The target is a YolD-like family protein.

Target sequence: MIKDRGTKKWTSIMLPELVEELRDAIYEEEYRTDKPIIDEYQQAEFDSLIDYAMEYNYPVEFTTWHDGYVSVAVGHVHYVDAVGKNFRIKLLDKYESLDRVYMSDVIDVKVIEPN

Starting binder sequence: SFFWLLAGPMDEETREFFRRYREELIEELGMSAEEFEAAVEAMARGDEERLRRLYDRQPPRKQYRIFRMMKRLLQLL

Here is the predicted structure of the unmutated complex.
């Protein structure tokens, strides 16, 4: 709920390491897709959905893009790894497998609500 | 690391931010005043381990709110 007052005061230098990992070694292959652009509005909507899902302990469906490929992971977030910038989730498979969803890879979010 | 950035030298702008918005931050994060003050004290002392312990005890929803708030603040550095 922190308001953005005086945008100059809260504008900061982007962390250099976030820029360096351009996909310089990645070549477009026949099955690859371009990474969708997630604007500020979409990111805010994702944040709200994730917060909502965690409030009610609903599973979250994360759609991710990594190296040209789209994947989907569905599970409950049980830890937010601030250092690694990922969600640690428990998948909805019969084994309750653990997985990590990297925040920078997320291109869509849906909440799985009970009927 | 993220906790090291939080526990590193706290500039005056960051101190002023926590002072100015104390009540709003407590409400937004769902923290007790006691928890909030402990976190700010740990930041001011550079006590990364204590910040990690305070964070790890929070439910995932509060962890994500803390993460997003701090990421916005770090963009001001």
């Amino acid at each position: 709920m922190i308001k953005d007052r005086g945008t100059k005061k809260w504008t900061s230098i982007m962390l250099p390491e976030l820029v360096e990992e351009l996909r310089d070694a990645i070549y477009e292959e026949e099955y690859r897709t371009d990474k969708p652009i997630i604007d500020e509005y979409q990111q805010a909507e994702f944040d709200s959905l994730i917060d909502y899902a965690m409030e009610y302990n609903y599973p979250v469906e994360f759609t991710t893009w990594h190296d040209g490929y789209v994947s989907v992971a569905v599970g409950h977030v049980h830890y937010v790894d601030a250092v690694g910038k990922n969600f640690r989730i428990k998948l909805l498979d019969k084994y309750e497998s653990l997985d990590r969803v990297y925040m920078s890879d997320v291109i869509d979010v849906k909440v799985i609500e009970p009927n | 690391s993220f906790f090291w950035l939080l526990a590193g030298p706290m500039d005056e702008e960051t101190r002023e931010f926590f002072r100015r918005y104390r009540e709003e931050l407590i409400e937004e994060l769902g923290m007790s005043a006691e928890e909030f003050e402990a976190a700010v004290e740990a930041m001011a002392r550079g006590d990364e381990e204590r910040l990690r312990r305070l964070y790890d005890r929070q439910p995932p929803r509060k962890q994500y709110r803390i993460f997003r708030m701090m990421k916005r603040l770090l963009q001001l550095l």

All structures and binding outcomes described here are computed predictions, not measurements.

The first mutant carries W4E, in helix 1 of the binder, where Trp4 makes no stable contact with the target. Its predicted association with the target is favored over that of the starting design. Glu4 makes no stable contact either, but the binder shifts, losing the packing of its Phe2 against target Val83 and the salt bridge from its Arg68 to target Asp47. These losses do not explain the gain. The mutant becomes the working design.

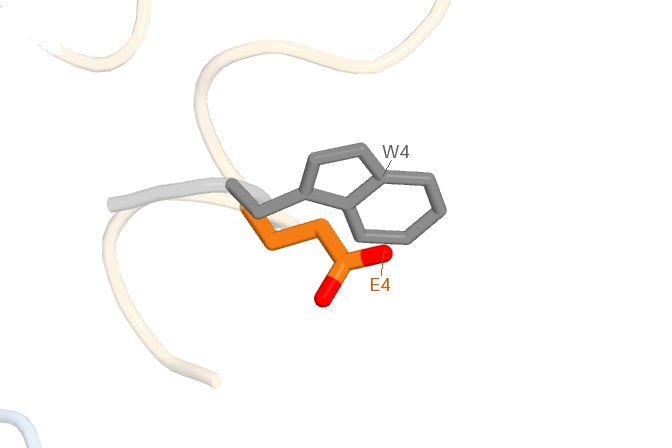
W4E, with no target residue near enough to draw; close-ups show the old side chain in gray, the new in orange and any target residues in blue. These views use one predicted model apiece and draw its polar contacts as dashes; the discussion ignores those that don't recur across predictions.

L73Y replaces a leucine in binder helix 5 that has no lasting partner on the target. The replacement is predicted to be roughly neutral for binding. The binder repositions, and its Tyr73 grazes target Lys9, Trp10, Ile13 and Met14, probably too lightly to matter. The working design stays as it is.

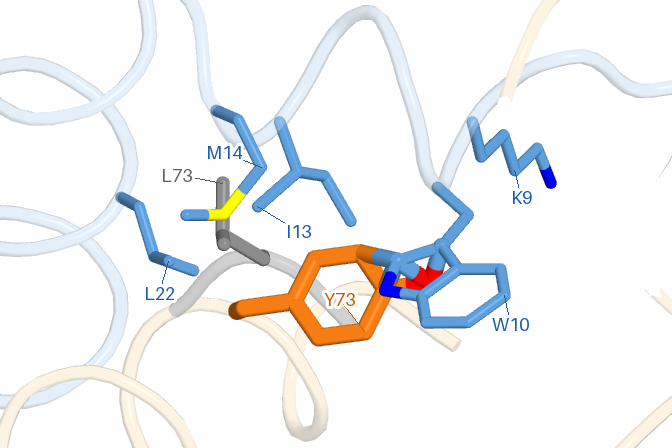
L73Y near target Lys9, Trp10, Ile13 and Met14, with the old binder overlaid on the new pose.

Y64N/F67I changes two aromatic residues in helix 5. Binder Tyr64 hydrogen-bonds to target Asp47 and packs against it and Ile50, Met54, Val80, Phe87 and Met103, while binder Phe67 rests on target Ala82 and Met103. Compared with the working design, this mutant shows a large loss of predicted affinity and is dropped. It cannot be placed reliably on the target. Smaller side chains probably leave the hydrophobic surface poorly covered, though the two effects cannot be separated.

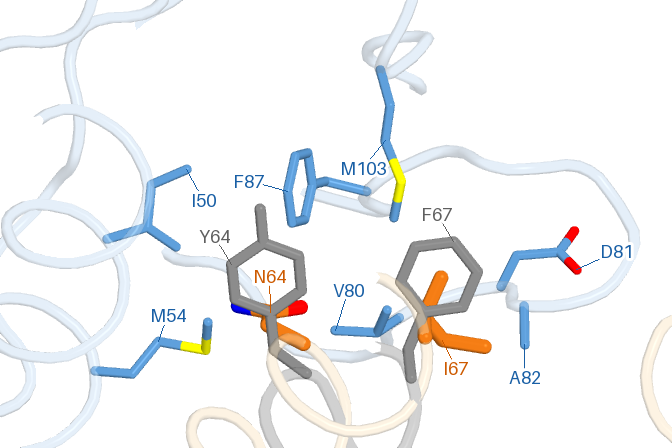
Y64N/F67I overlaid on the earlier pose, among target Ile50, Met54, Val80, Ala82, Phe87 and Met103.

A39F enlarges a side chain in binder helix 3 that does not consistently touch the target. Given this replacement, binding is expected to improve. Phe39 finds no target partner either, but binder Pro60 now packs against target Met54, and binder Arg68 regains its salt bridge to target Asp47. The ring may act indirectly, by adjusting how the binder's helices sit together. A39F joins W4E in the working design.

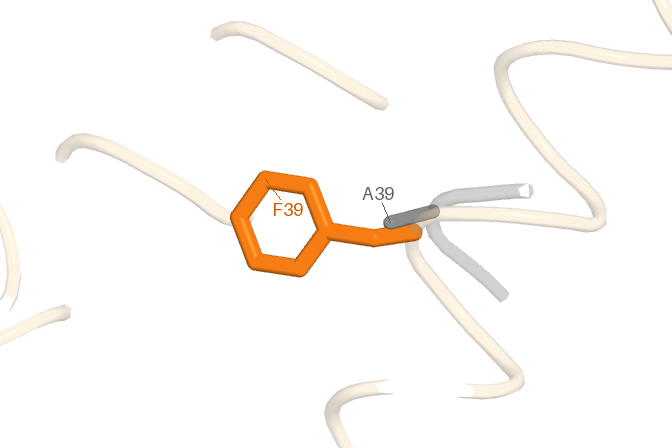
A39F, with no target residue close enough to be shown.

F2I/Y64K alters binder Phe2, which touches Ala82 in a target loop, and binder Tyr64, which lies against target Asp47 and the hydrophobic patch beside it. Predicted affinity falls sharply relative to the working design, and neither replacement is kept. No dependable bound arrangement emerges. Lysine could in principle pair with the aspartate, but its charge probably suits the nonpolar surroundings badly; F2I may also contribute.

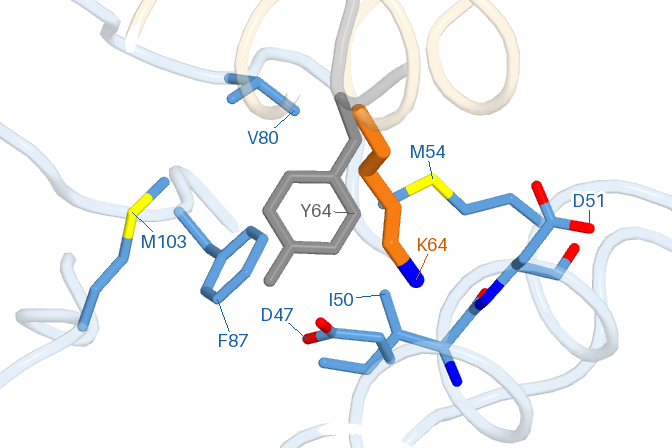
Y64K on the earlier pose, with target Asp47, Ile50, Met54, Val80 and Phe87.

M70F/L73Y places aromatic rings at two helix 5 positions where binder Met70 and Leu73 have no regular target contact. For this mutant, modelled association is favored over the working design. Neither new ring engages the target steadily, so the contacts offer no explanation. L73Y alone was about neutral, but that was before A39F, so the credit cannot be assigned to M70F. Both are carried forward, making the working design W4E/A39F/M70F/L73Y.

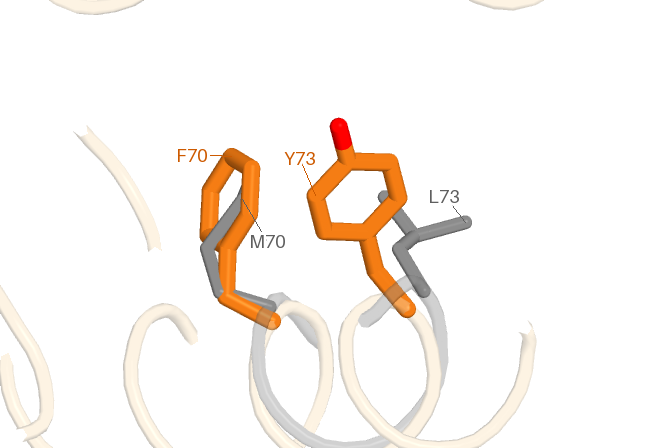
M70F/L73Y, with no target residue within drawing range.

Q63M/Y64K pairs the replacement of binder Tyr64, on the hydrophobic patch, with that of its neighbor Gln63, which packs against target Tyr79 and Val80 and hydrogen-bonds to the Val80 backbone. The pair is predicted to be highly unfavorable for binding and is set aside. The binder's position becomes uncertain. Methionine cannot reproduce the amide's hydrogen bonding, and lysine lacks the broad ring, so either could be responsible.

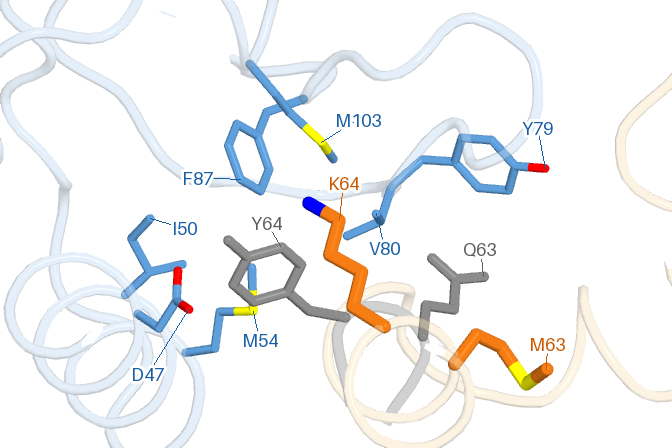
Q63M/Y64K on the earlier pose, beside target Asp47, Met54, Tyr79 and Val80.

F2W/F67V changes binder Phe2, now against target Ala82 and Val83, and binder Phe67, now against target Ala82, Lys85 and Met103. In comparison to the working design, the mutant loses predicted affinity and is not retained. Trp2 preserves both loop contacts, but Val67 reaches only target Ala82; the binder also shifts, and its Tyr55 leaves that alanine. Valine's short reach is a plausible cause, although it is not tested alone.

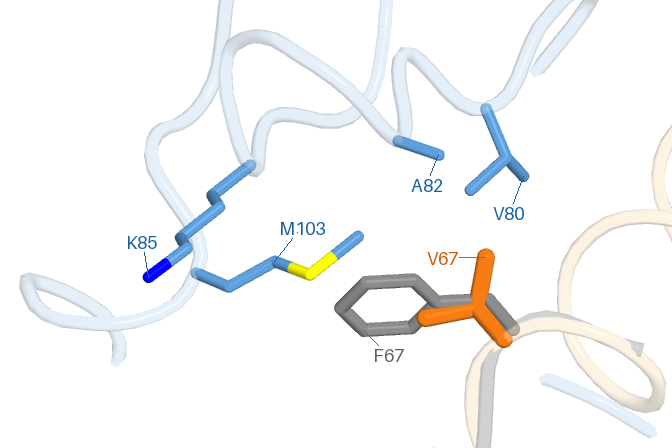
F67V with target Val80, Ala82, Lys85 and Met103.

P60I replaces binder Pro60, which sits early in helix 5 against target Met54 and the strand residues Val77 and His78. With this replacement, expected binding is greatly diminished, so proline stays. Ile60 keeps those partners and adds target Tyr79, but binder Arg61 loses its packing and salt bridge with target Asp51. A bulkier residue without proline's backbone constraint may displace the neighboring arginine, at a cost the added contact cannot repay.

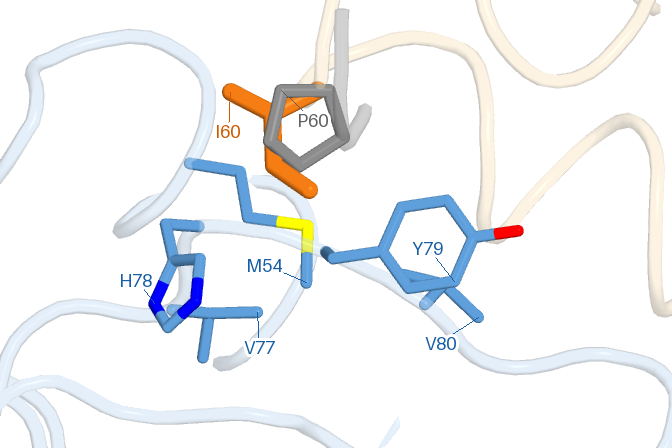
P60I beside target Met54, Val77, His78 and Tyr79, with the old binder overlaid on the new pose.

P60M puts a flexible, unbranched side chain where the same proline meets target Met54, Val77 and His78. Computed affinity is much decreased relative to the working design, which is unchanged. The prediction settles on no trustworthy complex. Hydrophobic character alone seems insufficient here, and proline's compact, rigid ring is probably what fits.

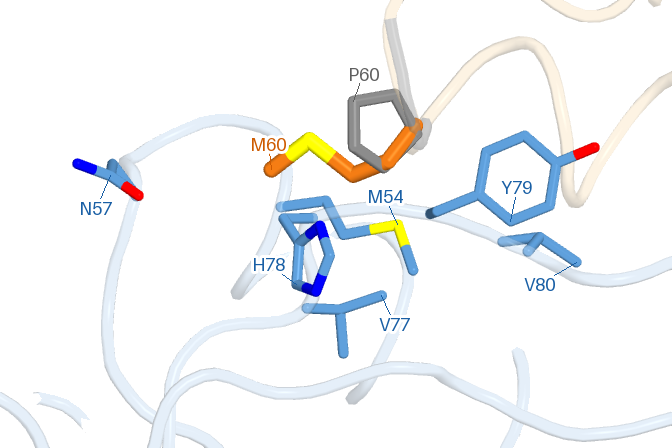
P60M on the earlier pose, near target Met54, Asn57, Val77 and His78.

Q63I/F67Y alters binder Gln63, which contacts target Tyr79 and Val80, and binder Phe67, which covers target Ala82, Lys85 and Met103. Predicted association is strongly disfavored relative to the working design, and the mutant is discarded. No new contacts can be assigned with confidence. Isoleucine's side chain cannot hydrogen-bond to the target strand, and tyrosine brings a hydroxyl into a largely nonpolar site; either or both may matter.

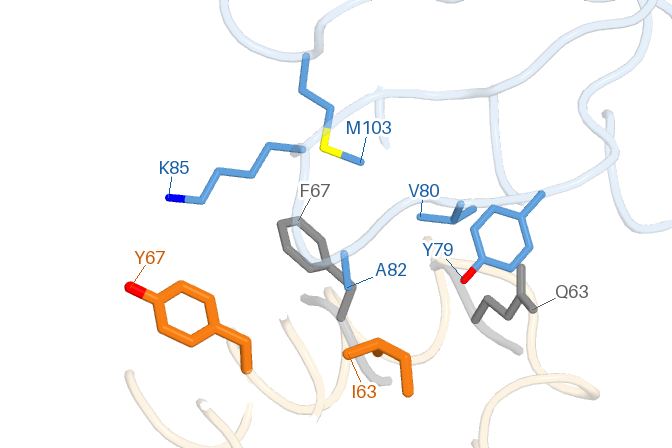
Q63I/F67Y on the earlier pose, with target Tyr79, Val80, Ala82, Lys85 and Met103.

Y64E changes only binder Tyr64, the residue spanning target Asp47 and the hydrophobic patch. It is predicted to be very unfavorable for binding and is not adopted. The mutant has no well-defined docking position. Glutamate removes the ring and would put a negative charge beside both an aspartate and nonpolar side chains, which likely accounts for the loss.

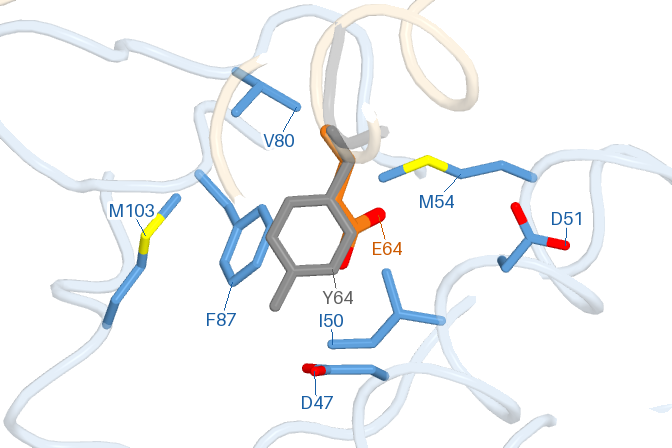
Y64E on the earlier pose, among target Asp47, Ile50, Asp51, Met54 and Phe87.

Q63K replaces only binder Gln63, which lies along target Tyr79 and bonds to the backbone of Val80. Against the working design, the mutant shows a steep drop in predicted affinity, so glutamine remains. Its placement is unresolved. Lysine can donate hydrogen bonds, but its longer, charged side chain probably cannot sit against the strand as a neutral amide does.

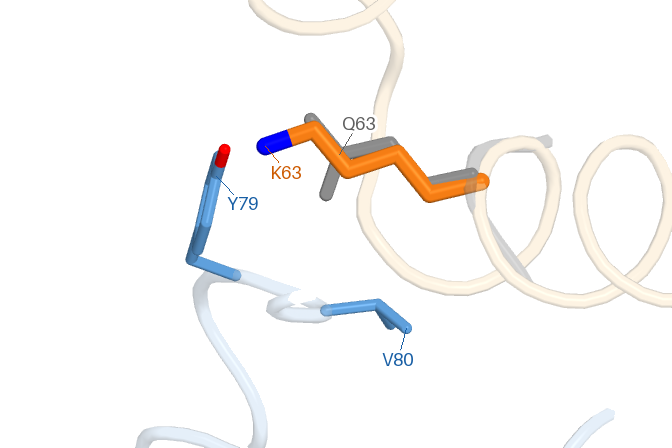
Q63K on the earlier pose, next to target Tyr79 and Val80.

Y55M/P60L involves binder Tyr55 in helix 4, which touches target Tyr79 and Ala82 and hydrogen-bonds to the Val80 backbone, and binder Pro60, against target Met54, Val77 and His78. Given both replacements, binding is expected to be far weaker, and neither is kept. No reliable complex is obtained. Methionine gives up a hydrogen bond, but other replacements of Pro60 are very costly alone, so the importance of Tyr55 remains open.

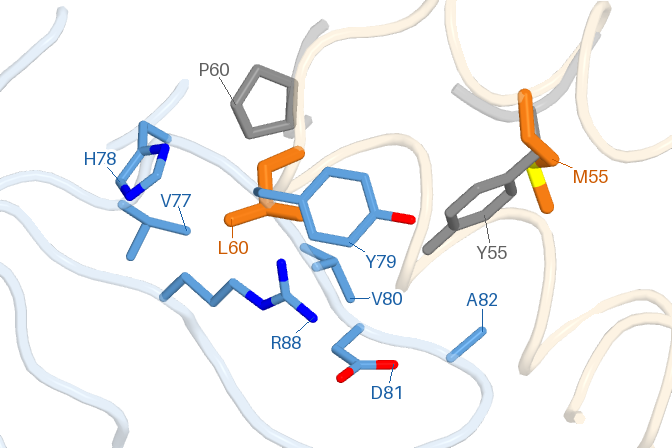
Y55M/P60L on the earlier pose, along target Val77, His78, Tyr79, Val80 and Ala82.

Q63R puts arginine where binder Gln63 meets target Tyr79 and Val80. Modelled affinity lies far below that of the working design, which again keeps glutamine. The bound geometry is uncertain. Arginine is rich in hydrogen-bond donors, so, as with lysine, the difficulty is probably excess length or charge in a close-fitting site.

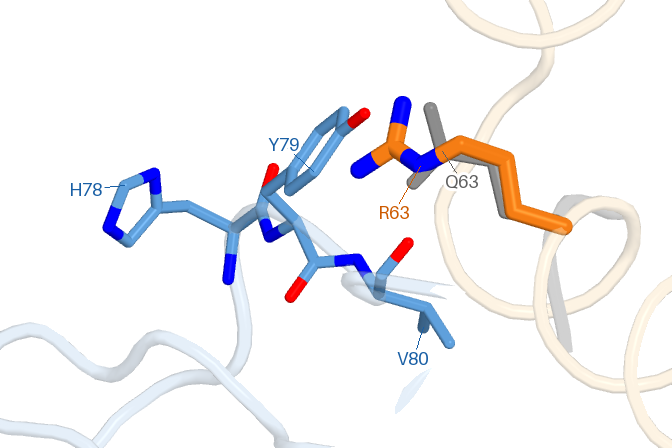
Q63R on the earlier pose, beside target His78, Tyr79 and Val80.

P60Y/Q63R changes two binder residues that together contact target Met54 and the strand from Val77 to Val80. For this mutant, computed association is heavily disfavored relative to the working design, and it is dropped. It has no credible position on the target. Both larger side chains may crowd the strand, but Q63R alone gives a large loss, so little can be concluded about P60Y.

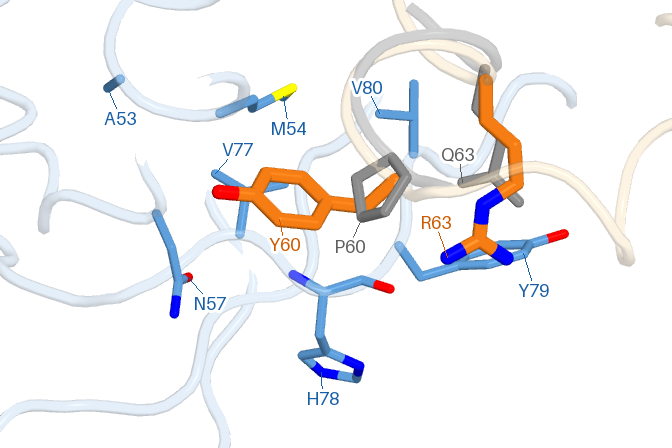
P60Y/Q63R on the earlier pose, with target Met54, Val77, His78, Tyr79 and Val80.

F67A removes the ring with which binder Phe67 covers target Ala82, Lys85 and Met103. The replacement is predicted to be strongly unfavorable for binding and is not carried forward. The binder moves, and its Ala67 only brushes target Ala82. This single change suggests that the position needs enough nonpolar bulk to reach from the target's loop to Met103.

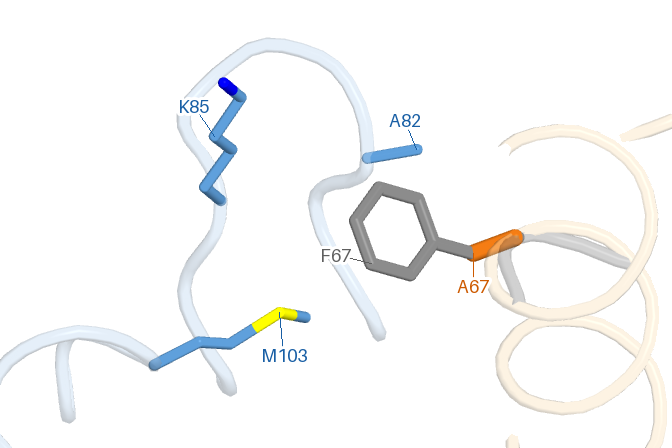
F67A with target Ala82, Lys85 and Met103.

P60Y/Y64F replaces binder Pro60, against target Met54, Val77 and His78, and removes the hydroxyl of binder Tyr64, the hydrogen-bond partner of target Asp47. Compared with the working design, the mutant shows a large loss of predicted affinity and is set aside. Phe64 retains most of the packing and adds target Asp51, but loses the hydrogen bond and target Met103; Tyr60 touches only target His78.

Elsewhere, binder Arg61 loses its salt bridges to target Asp51 and Glu55. Binder Phe3, Glu28 and Arg65 gain contacts with target Ala82, Met14 and Glu55, respectively. The lost polar interactions probably outweigh these additions, though neither replacement can be blamed individually.

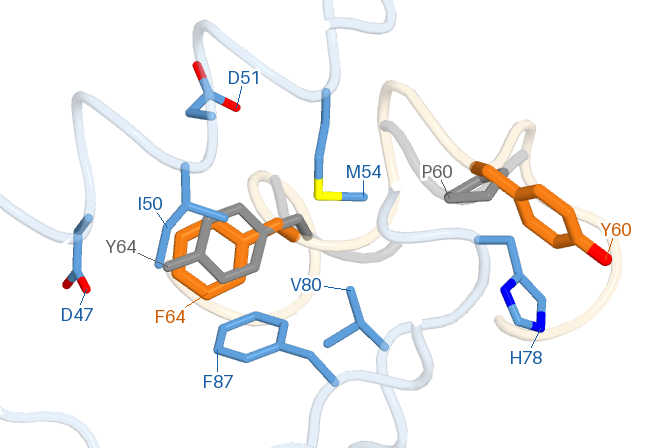
P60Y/Y64F near target Asp47, Asp51, Met54 and His78, with the old binder overlaid on the new pose.

F67D introduces a carboxylate where binder Phe67 meets target Ala82, Lys85 and Met103. Given this replacement, expected binding is severely diminished, and the working design keeps phenylalanine. The prediction cannot locate the binder with confidence. Although the target lysine offers an opposite charge, aspartate is probably too short and polar to substitute for the ring.

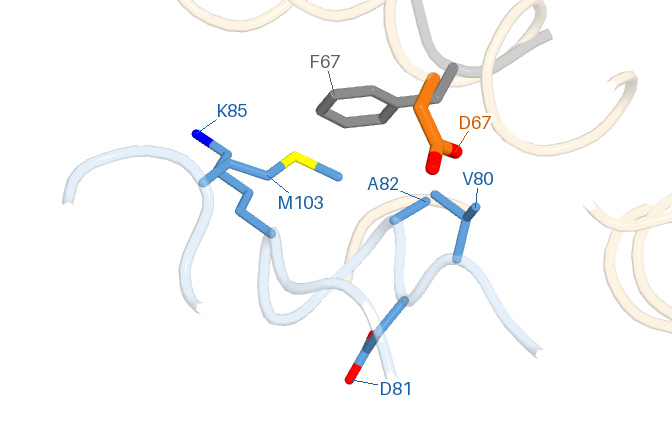
F67D on the earlier pose, near target Asp81, Ala82, Lys85 and Met103.

The best design overall is W4E/A39F/M70F/L73Y, which has a confidently modelled interface and is predicted to bind far better than the start.

Final binder sequence: SFFELLAGPMDEETREFFRRYREELIEELGMSAEEFEAFVEAMARGDEERLRRLYDRQPPRKQYRIFRMFKRYLQLL

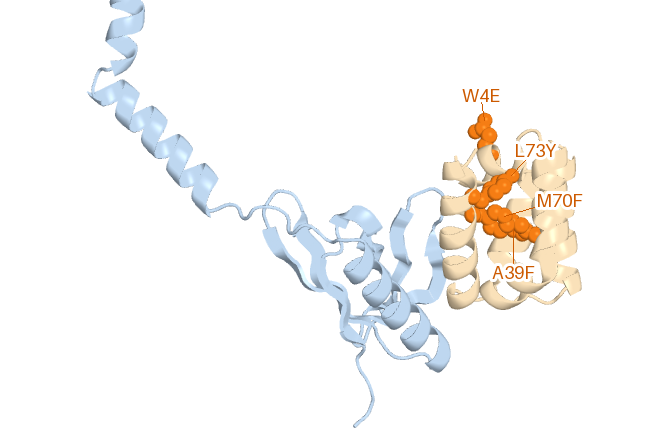
The final complex, with the target pale blue, the binder pale orange and the side chains of W4E/A39F/M70F/L73Y as orange spheres.

Against this target, the predictions favor an interface carried by binder helix 5. Position 64 suits tyrosine, whose ring covers the target patch of Ile50, Met54, Val80, Phe87 and Met103 while it hydrogen-bonds to Asp47. Position 67 suits phenylalanine, spanning target Ala82, Lys85 and Met103. Along the target strand, the preference is for compact proline at binder position 60 and neutral glutamine at 63, bonded to the backbone of target Val80.

Around this core, binder Arg61, Arg65 and Arg68 form salt bridges with the target's acidic helix face of Asp47, Asp51 and Glu55. Binder Tyr55 and Asp56 hydrogen-bond to target Val80 and Tyr79, and the binder's first three residues cover the target loop at Ala82 and Val83.

The predicted gains come from positions without steady target contact, for reasons that remain uncertain. The predictions therefore favor varying such positions while preserving the core, and avoiding bulkier residues at binder position 60, long charged ones at 63, and small or charged substitutes for the rings at 64 and 67.